Our target was an SCP domain-containing protein from the Bacteroidota/Chlorobiota group.

Here is its sequence: MLAEILVALLVTVFSIQEGSHAPIVRHRPDSLEANVVAVVNSVRSDPASFIPAVDRYERHVRSFTKDPTALRRAVLEVRTVLKKLKPLPPLIISDALQAAADLHALDIETYGTMGHIGHDGSDPSTRIAKFGRFTSYGENVTYGHMTAELIVASFLVDEGTPDRGHRKSLLAPNYTAIGVGIGSHVTYSRACVIVVGEP

And here is the starting nanobody: EVQLVESGGGLVQPGGSLRLSCAASGFTIIGFKMAWFRQAPGKEREFVAESRRGRPPRYGASVVGRFTMSRDDSKNTVYLQMNSLRAEDTAVYYCAAFELLGPYQYKGYWGQGTLVTVSS

In silico complex, binder last:
């Protein structure tokens, strides 16, 4: 972590070769955060291509699901959705949404928080409003998944949520912006917070 | 058309008090989470207070004990009573309304802000 921060700072300070502006350091290449954004945008640009990942997700969770019928139904449903979905525009990392996602990921890491309500009682609307103004937005949180593919597949299958709100939020054509926060969790090892919105 | 209009800002000395108002039109505040935020020049926007009908207001750590938020549903208005003001309270104060579209999905509305300056 310190070495990653130092490297990013040195690269930013020593972008001397081209004399260009240094990008804002949000995600290191190949970080889990960067990979989650890339997977979400891969699904949006070519939805049917993600179907094998949905099937891998089903195999991964089948042995510990409490409701295999709900899992199977959600998988078949999302396969149909992905086959028919037309390409969607990419979501662009927003400084404001990234800051909101990081804030909640830090809360999860610090306090062992479950769900969307921070230790201070804040909800996503409070956190996002600190950093920007959005016409609409949503937050997705999941725990225990170690790869970007599993994280995104869990939200798209959404077998525990009958209205499929996590799926709908990631596939919403009106959203244009994204932020992704990763935190450790005392019980589940890892949490991922995805915040999406439109300005 | 949804509008939020803040009023009551101004210049006040340290230790003084101000009462801000936010009048809403185009919707009723009853079903909304109403909130106050503030932003000083060059700083991040800071959460000040929020209120939902039927729940106690919640406050930011920097203002708890000094500020009181209230709502008057019959006048479609929320208020922020600011006591024991300090120089650090100098900011533009914004009223916000949040409509819950689904679990943790929101639509937000903002006022134009009212300036509060705390200076001797």
């Amino acid at each position: 972590m310190l070495a990653e921060i130092l490297v990013a700072l040195l690269v930013t300070v020593f972008s001397i070769q081209e004399g260009s502006h240094a990008p804002i350091v949000r995600h290191r290449p190949d970080s889990l955060e960067a990979n989650v954004v890339a997977v979400v945008n891969s699904v949006r640009s070519d939805p049917a291509s993600f179907i094998p990942a949905v099937d891998r997700y089903e195999r991964h969770v089948r042995s510990f699901t409490k409701d295999p019928t709900a899992l199977r139904r959600a998988v078949l449903e999302v396969r149909t959705v992905l086959k028919k979905l037309k390409p969607l525009p990419p979501l662009i990392i927003s400084d404001a949404l990234q800051a909101a996602a990081d804030l909640h990921a830090l809360d999860i890491e610090t306090y062992g928080t479950m769900g969307h309500i921070g230790h201070d009682g804040s909800d996503p609307s409070t956190r996002i409003a600190k950093f920007g103004r959005f016409t609409s937005y949503g937050e997705n949180v999941t725990y225990g998944h170690m790869t970007a593919e599993l994280i995104v597949a869990s939200f798209l299958v959404d077998e525990g949520t009958p209205d499929r709100g996590h799926r709908k939020s990631l596939l919403a054509p009106n959203y244009t912006a994204i932020g992704v926060g990763i935190g450790s969790h005392v019980t589940y090892s890892r949490a991922c917070v995805i915040v999406v919105g439109e300005p | 058309e949804v509008q939020l209009v803040e009023s009551g800002g101004g210049l006040v000395q340290p230790g003084g008090s101000l009462r801000l108002s936010c009048a809403a039109s185009g919707f009723t505040i009853i079903g909304f989470k109403m909130a106050w935020f503030r932003q000083a020049p060059g700083k991040e926007r800071e959460f000040v207070a929020e209120s939902r009908r039927g729940r106690p207001p919640r406050y930011g750590a920097s203002v708890v004990g000094r500020f009181t938020m209230s709502r008057d549903d019959s006048k479609n208005t929320v208020y922020l009573q600011m006591n024991s003001l300090r120089a650090e309270d100098t900011a533009v104060y914004y009223c916000a309304a949040f409509e819950l579209l689904g679990p943790y999905q929101y639509k937000g509305y903002w006022g134009q802000g009212t300036l509060v300056t705390v200076s001797s």

All the structures and outcomes that follow were computed predictions, not laboratory measurements.

We began with Y104L in the binder's CDR3, numbering straight along each chain. The tyrosine rested against target H116, I117 and P124, and its backbone hydrogen-bonded to that of target E139. This variant was a poorer predicted binder, so the starting design stayed. It could not be placed reliably on the target; perhaps a branched leucine fitted awkwardly where the two backbones met.

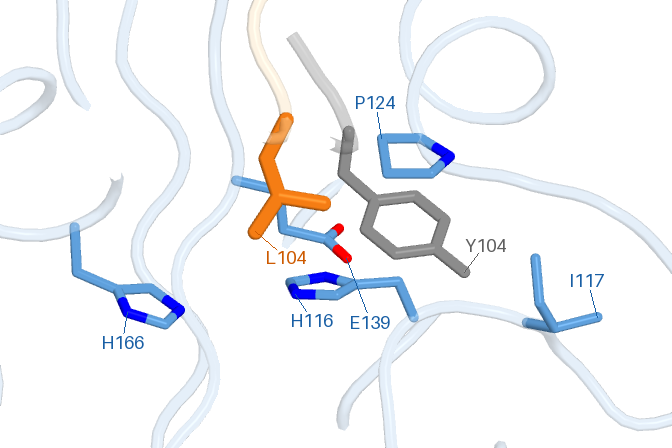
Y104L, with the old side chain in gray, the new one in orange, and target H116, I117, P124 and E139 in blue. These views use one predicted model apiece and draw its polar contacts as dashes; the description keeps to bonds found in a majority of the models.

Next came K33Y/Y106H. In CDR1, K33 formed a salt bridge with target D123 and hydrogen bonds to S125 and T126. In CDR3, Y106 hydrogen-bonded to the same aspartate, lay against target P124, S125 and Y137, and paired backbones with Y137. The result was a poorer predicted binder, with no dependable binding arrangement. Either the lost charge or the smaller ring could have been responsible.

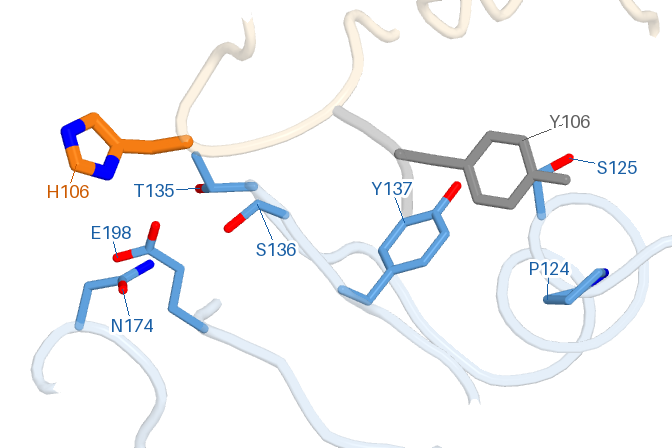
Y106H, laid onto the earlier design's pose, near target P124, S125 and Y137.

F98I/Y106A replaced that tyrosine along with another CDR3 ring, F98, which touched target S125 and Y137. Predicted binding was poorer, and the complex was uncertain. Alanine probably covered too little surface, though the swaps could not be judged separately.

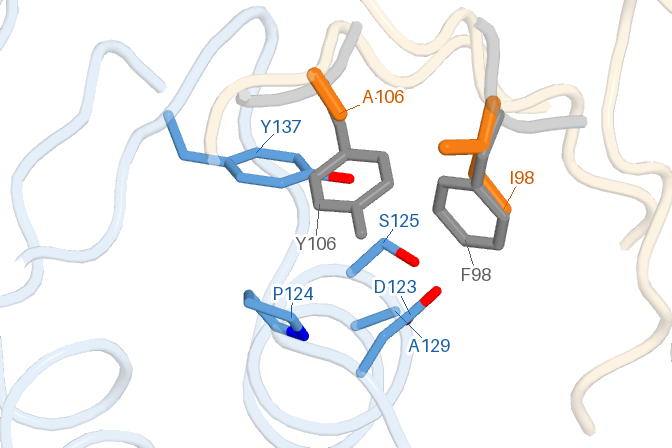
F98I and Y106A beside target D123, P124, S125 and Y137.

Y104H/K107F changed the tyrosine beside target H116, I117 and P124, plus a CDR3 lysine that leaned on target T135. This, too, made a poorer predicted binder. Without a trustworthy structure, the contacts could not tell us why.

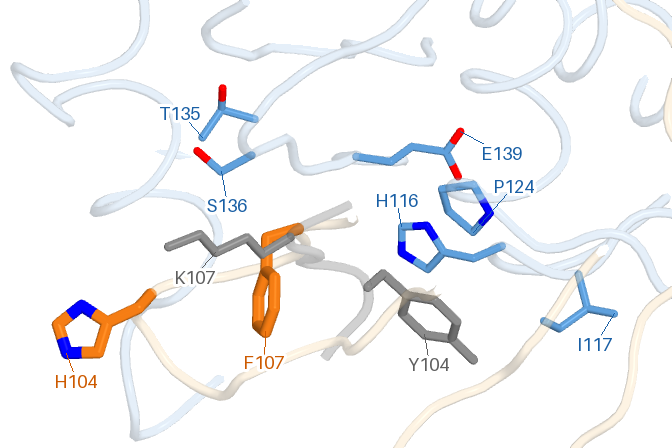
Y104H and K107F, superimposed on the earlier pose, with target H116, P124, T135 and E139.

Now consider R58Y, in CDR2. The arginine hydrogen-bonded to the backbone of target D120 and lay along G121 and S122. The variant came out a poorer predicted binder, and its placement was unclear. A rigid ring may have been unable to follow that target loop as arginine did.

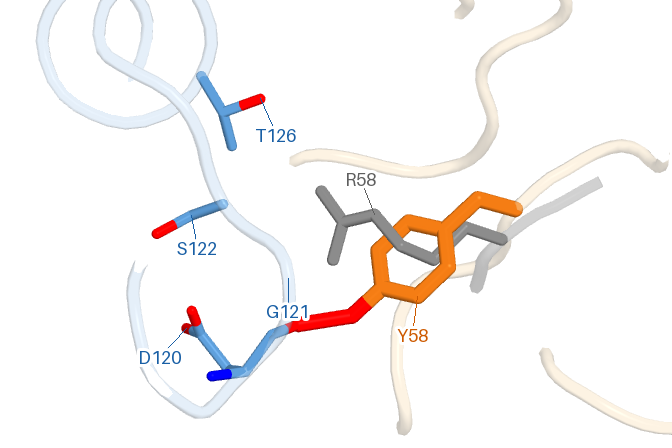
R58Y next to target D120, G121, S122 and T126.

R52K/K107T altered a CDR2 arginine that only grazed target D123, together with the lysine against target T135. We got a poorer predicted binder with no convincing fit, and those modest original contacts offered little explanation.

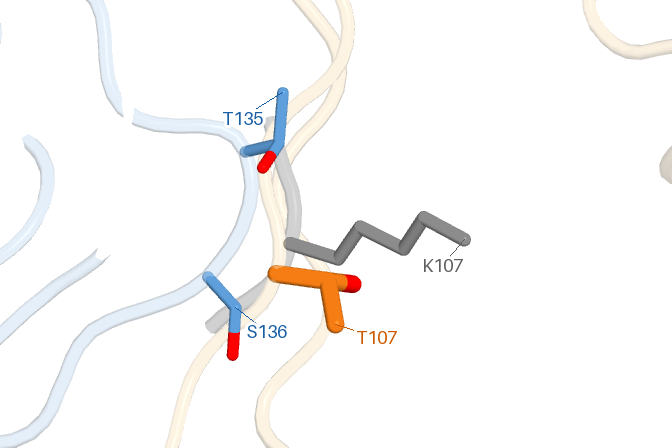
K107T alongside target T135 and S136.

With R58T, a short polar residue replaced the arginine that ran along target D120 to S122. It was a poorer predicted binder than the starting design, still the best design so far. No reliable complex emerged, and threonine plausibly lacked the reach to bond to that backbone.

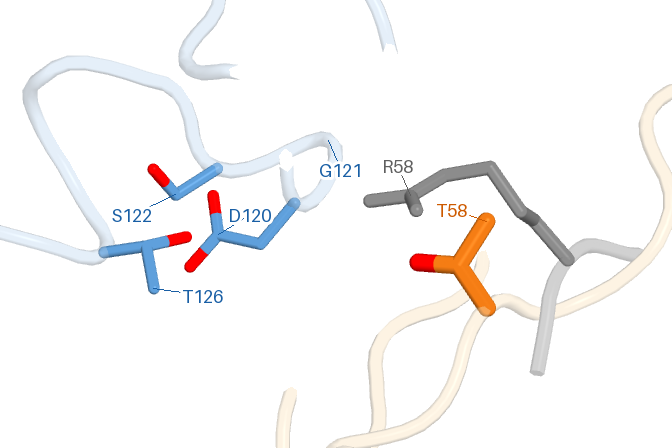
R58T with target D120, G121, S122 and T126.

Then came F98M, exchanging the CDR3 ring against target S125 and Y137 for a flexible chain. This was a better predicted binder and became the best design so far. Methionine touched only S125, while the binder's framework F37 gained contact with target T126. Binder Y106 lost its hydrogen bond to target D123, and binder R45 and Y104 no longer pressed on target R133 and I117, respectively. Flexibility may have let the surfaces settle, but the contacts alone did not explain the gain.

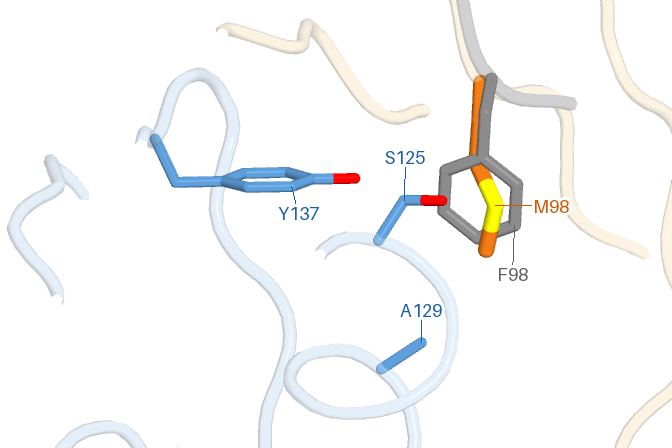
F98M among target S125, A129 and Y137.

On that background, K33R/Y104Q changed the lysine bridging to target D123 and the tyrosine beside target H116 and E139. It proved a far poorer predicted binder, with no settled position on the target. Arginine kept the charge, so its bulk, the glutamine, or both may have been at fault.

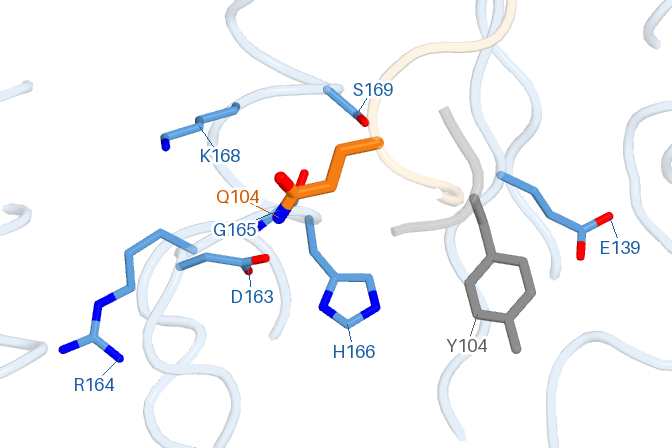
Y104Q, overlaid on the earlier pose, near target E139, D163, G165 and H166.

R52S/R58Y removed two CDR2 arginines. By now R52 formed a salt bridge with target D123, while R58 still met D120 and G121. Predicted binding was far poorer, and the arrangement doubtful. Stripping positive charge from beside an acidic loop was a likely cause.

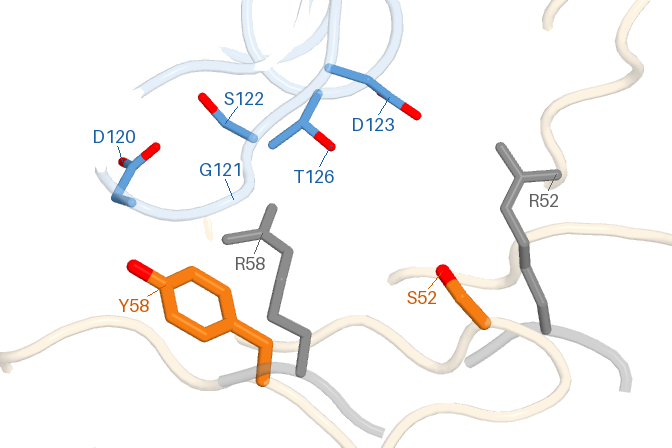
R52S and R58Y by target D120, G121, S122 and D123.

What about Y106V on its own? The tyrosine covered target P124, S125 and Y137 and shared a backbone hydrogen bond with Y137. Valine gave a far poorer predicted binder that could not be positioned with confidence. Aromatic faces often stack well against proline, and a small branched side chain probably could not substitute.

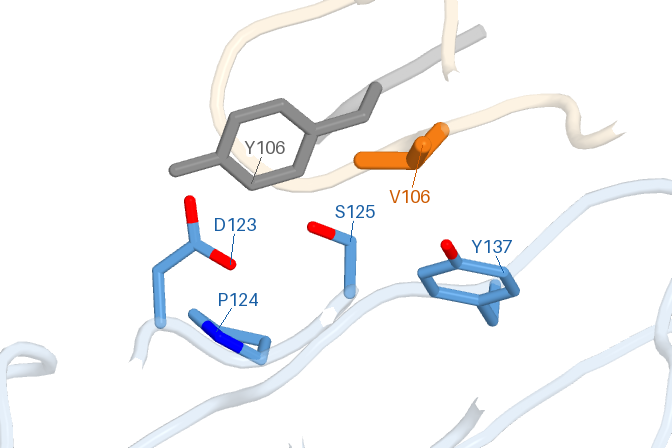
Y106V facing target D123, P124, S125 and Y137.

R58K/Y106I put isoleucine at that same site, and lysine in place of the arginine bonded to target D120. Here was another far poorer predicted binder without a credible complex. That was consistent with a need for the ring, although lysine, lacking arginine's forked hydrogen-bonding tip, could have contributed.

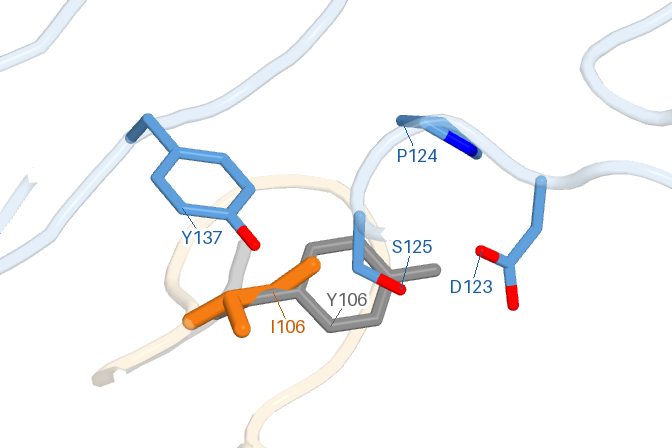
Y106I with target D123, P124, S125 and Y137.

The variant Q105R/G108H changed two CDR3 positions. Q105 only brushed the target around G165, K168 and S169, and G108 made a backbone hydrogen bond with target T135. The pair made a far better predicted binder, joining F98M in the best design so far. R105 formed a salt bridge with target D163, despite the nearby positive charge of K168. H108 kept the backbone bond, nestled against target T135 and Y137, and hydrogen-bonded to Y137. Elsewhere, binder R58 gained a hydrogen bond to target T126 as binder K33 lost one. Both swaps plausibly put underused positions to work, but neither could take the credit alone.

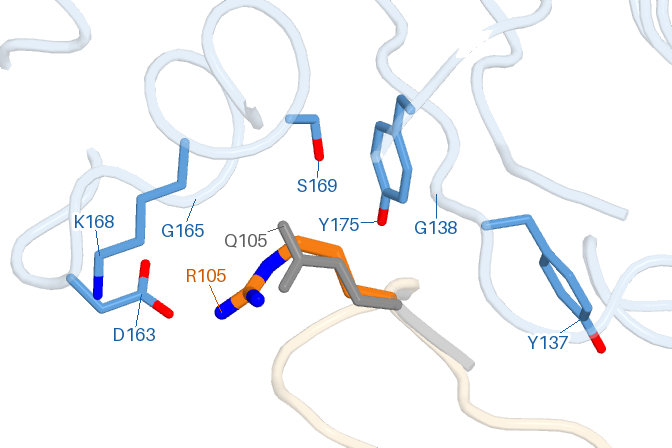
Q105R amid target Y137, D163, G165 and K168.

From there, Y106R placed a charged chain where the tyrosine met target P124, S125 and Y137. A far poorer predicted binder resulted, its placement unresolved. Even with target D123 close by, positive charge apparently could not replace the ring's packing.

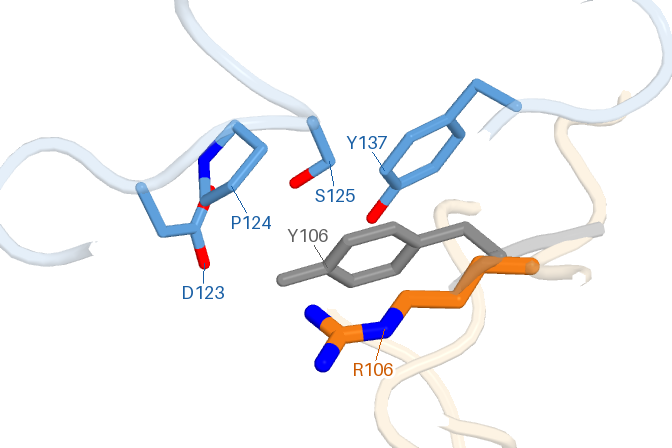
Y106R near target D123, P124, S125 and Y137.

R105A/Y106W enlarged that ring and removed the arginine paired with target D163. This variant was a far poorer predicted binder. Tryptophan retained the tyrosine's packing partners and backbone bond, whereas alanine merely skimmed target Y137 and G138. The missing salt bridge was the natural suspect, though a cost from tryptophan could not be excluded.

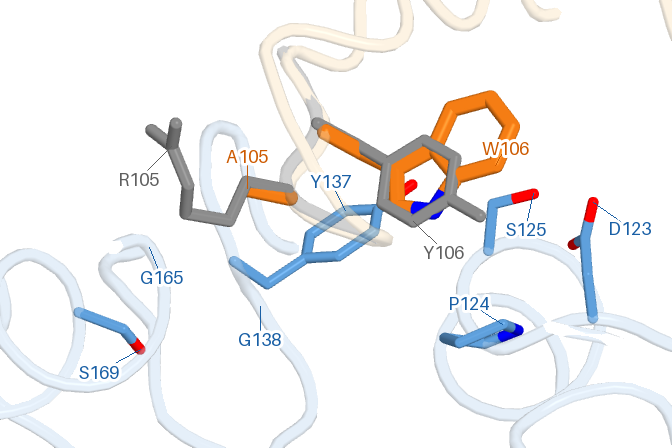
R105A and Y106W with target P124, S125, Y137 and G138.

Y104G took away the side chain that touched target H116, I117 and P124. It yielded a better predicted binder and was carried forward. Glycine kept the backbone bond to target E139, binder R105 gained contact with target G165, and the binder's framework W110 hydrogen-bonded to the backbone of target F134. Why glycine, when leucine had fared badly? Possibly its backbone freedom let CDR3 settle in a way that outweighed losing the ring.

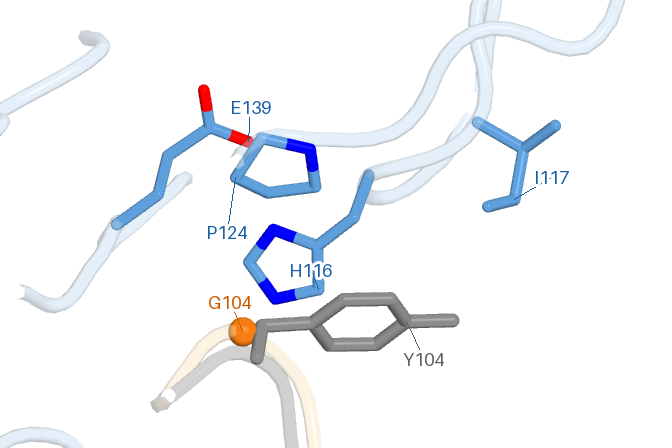
Y104G beside target H116, I117, P124 and E139.

In CDR2, E50H replaced a glutamate that sat close to another negative charge, target D123. Compared with the best design so far, it was a far poorer predicted binder. Histidine scarcely reached target T126, binder R58 lost its hold on target G121, and binder W110 lost its bond to target F134. Despite the apparent repulsion, glutamate may have helped organize the binder's nearby positive side chains.

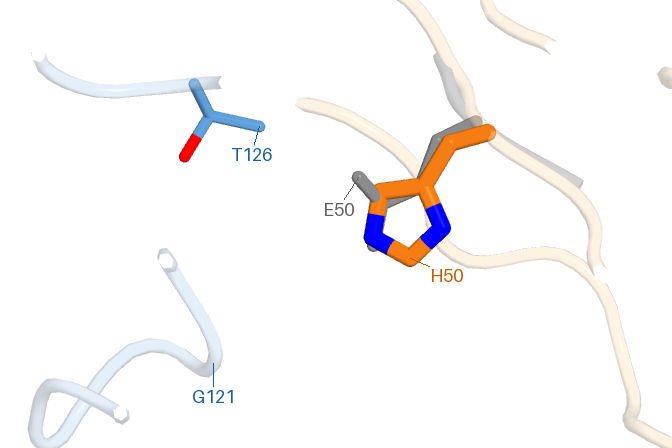
E50H with target G121 and T126.

The best design overall therefore carried F98M/Y104G/Q105R/G108H. It was a far better predicted binder than the start, with a confidently modelled interface.

Here is its sequence: EVQLVESGGGLVQPGGSLRLSCAASGFTIIGFKMAWFRQAPGKEREFVAESRRGRPPRYGASVVGRFTMSRDDSKNTVYLQMNSLRAEDTAVYYCAAMELLGPGRYKHYWGQGTLVTVSS

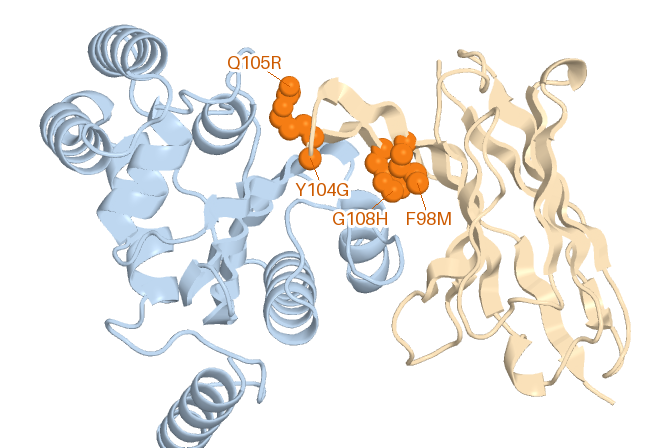
The whole final complex, with the target in pale blue, the binder in pale orange, and side chains that differ from the start as orange spheres.

So what did this target want? The predictions favored a CDR3 whose backbone paired with the target strand at T135, Y137 and E139. Along that stretch of the binder, they favored flexible glycine at 104, tyrosine at 106 over target P124, and, as a pair, arginine at 105 reaching target D163 and histidine at 108 against target Y137. Methionine was preferred to phenylalanine at 98.

At the target's acidic loop, from D120 to D123, they favored keeping binder K33, R52 and R58, with E50 alongside, although K33 and R52 were never changed alone. The binder's framework residues F37, E44, R45, F47 and W110 covered the target from T126 to F134 and went untested.

The swaps to avoid, by these predictions, were aliphatic or charged replacements for binder Y106, leucine at 104, the loss of arginine at 58, and histidine in place of E50, however tempting it looked to remove that like charge.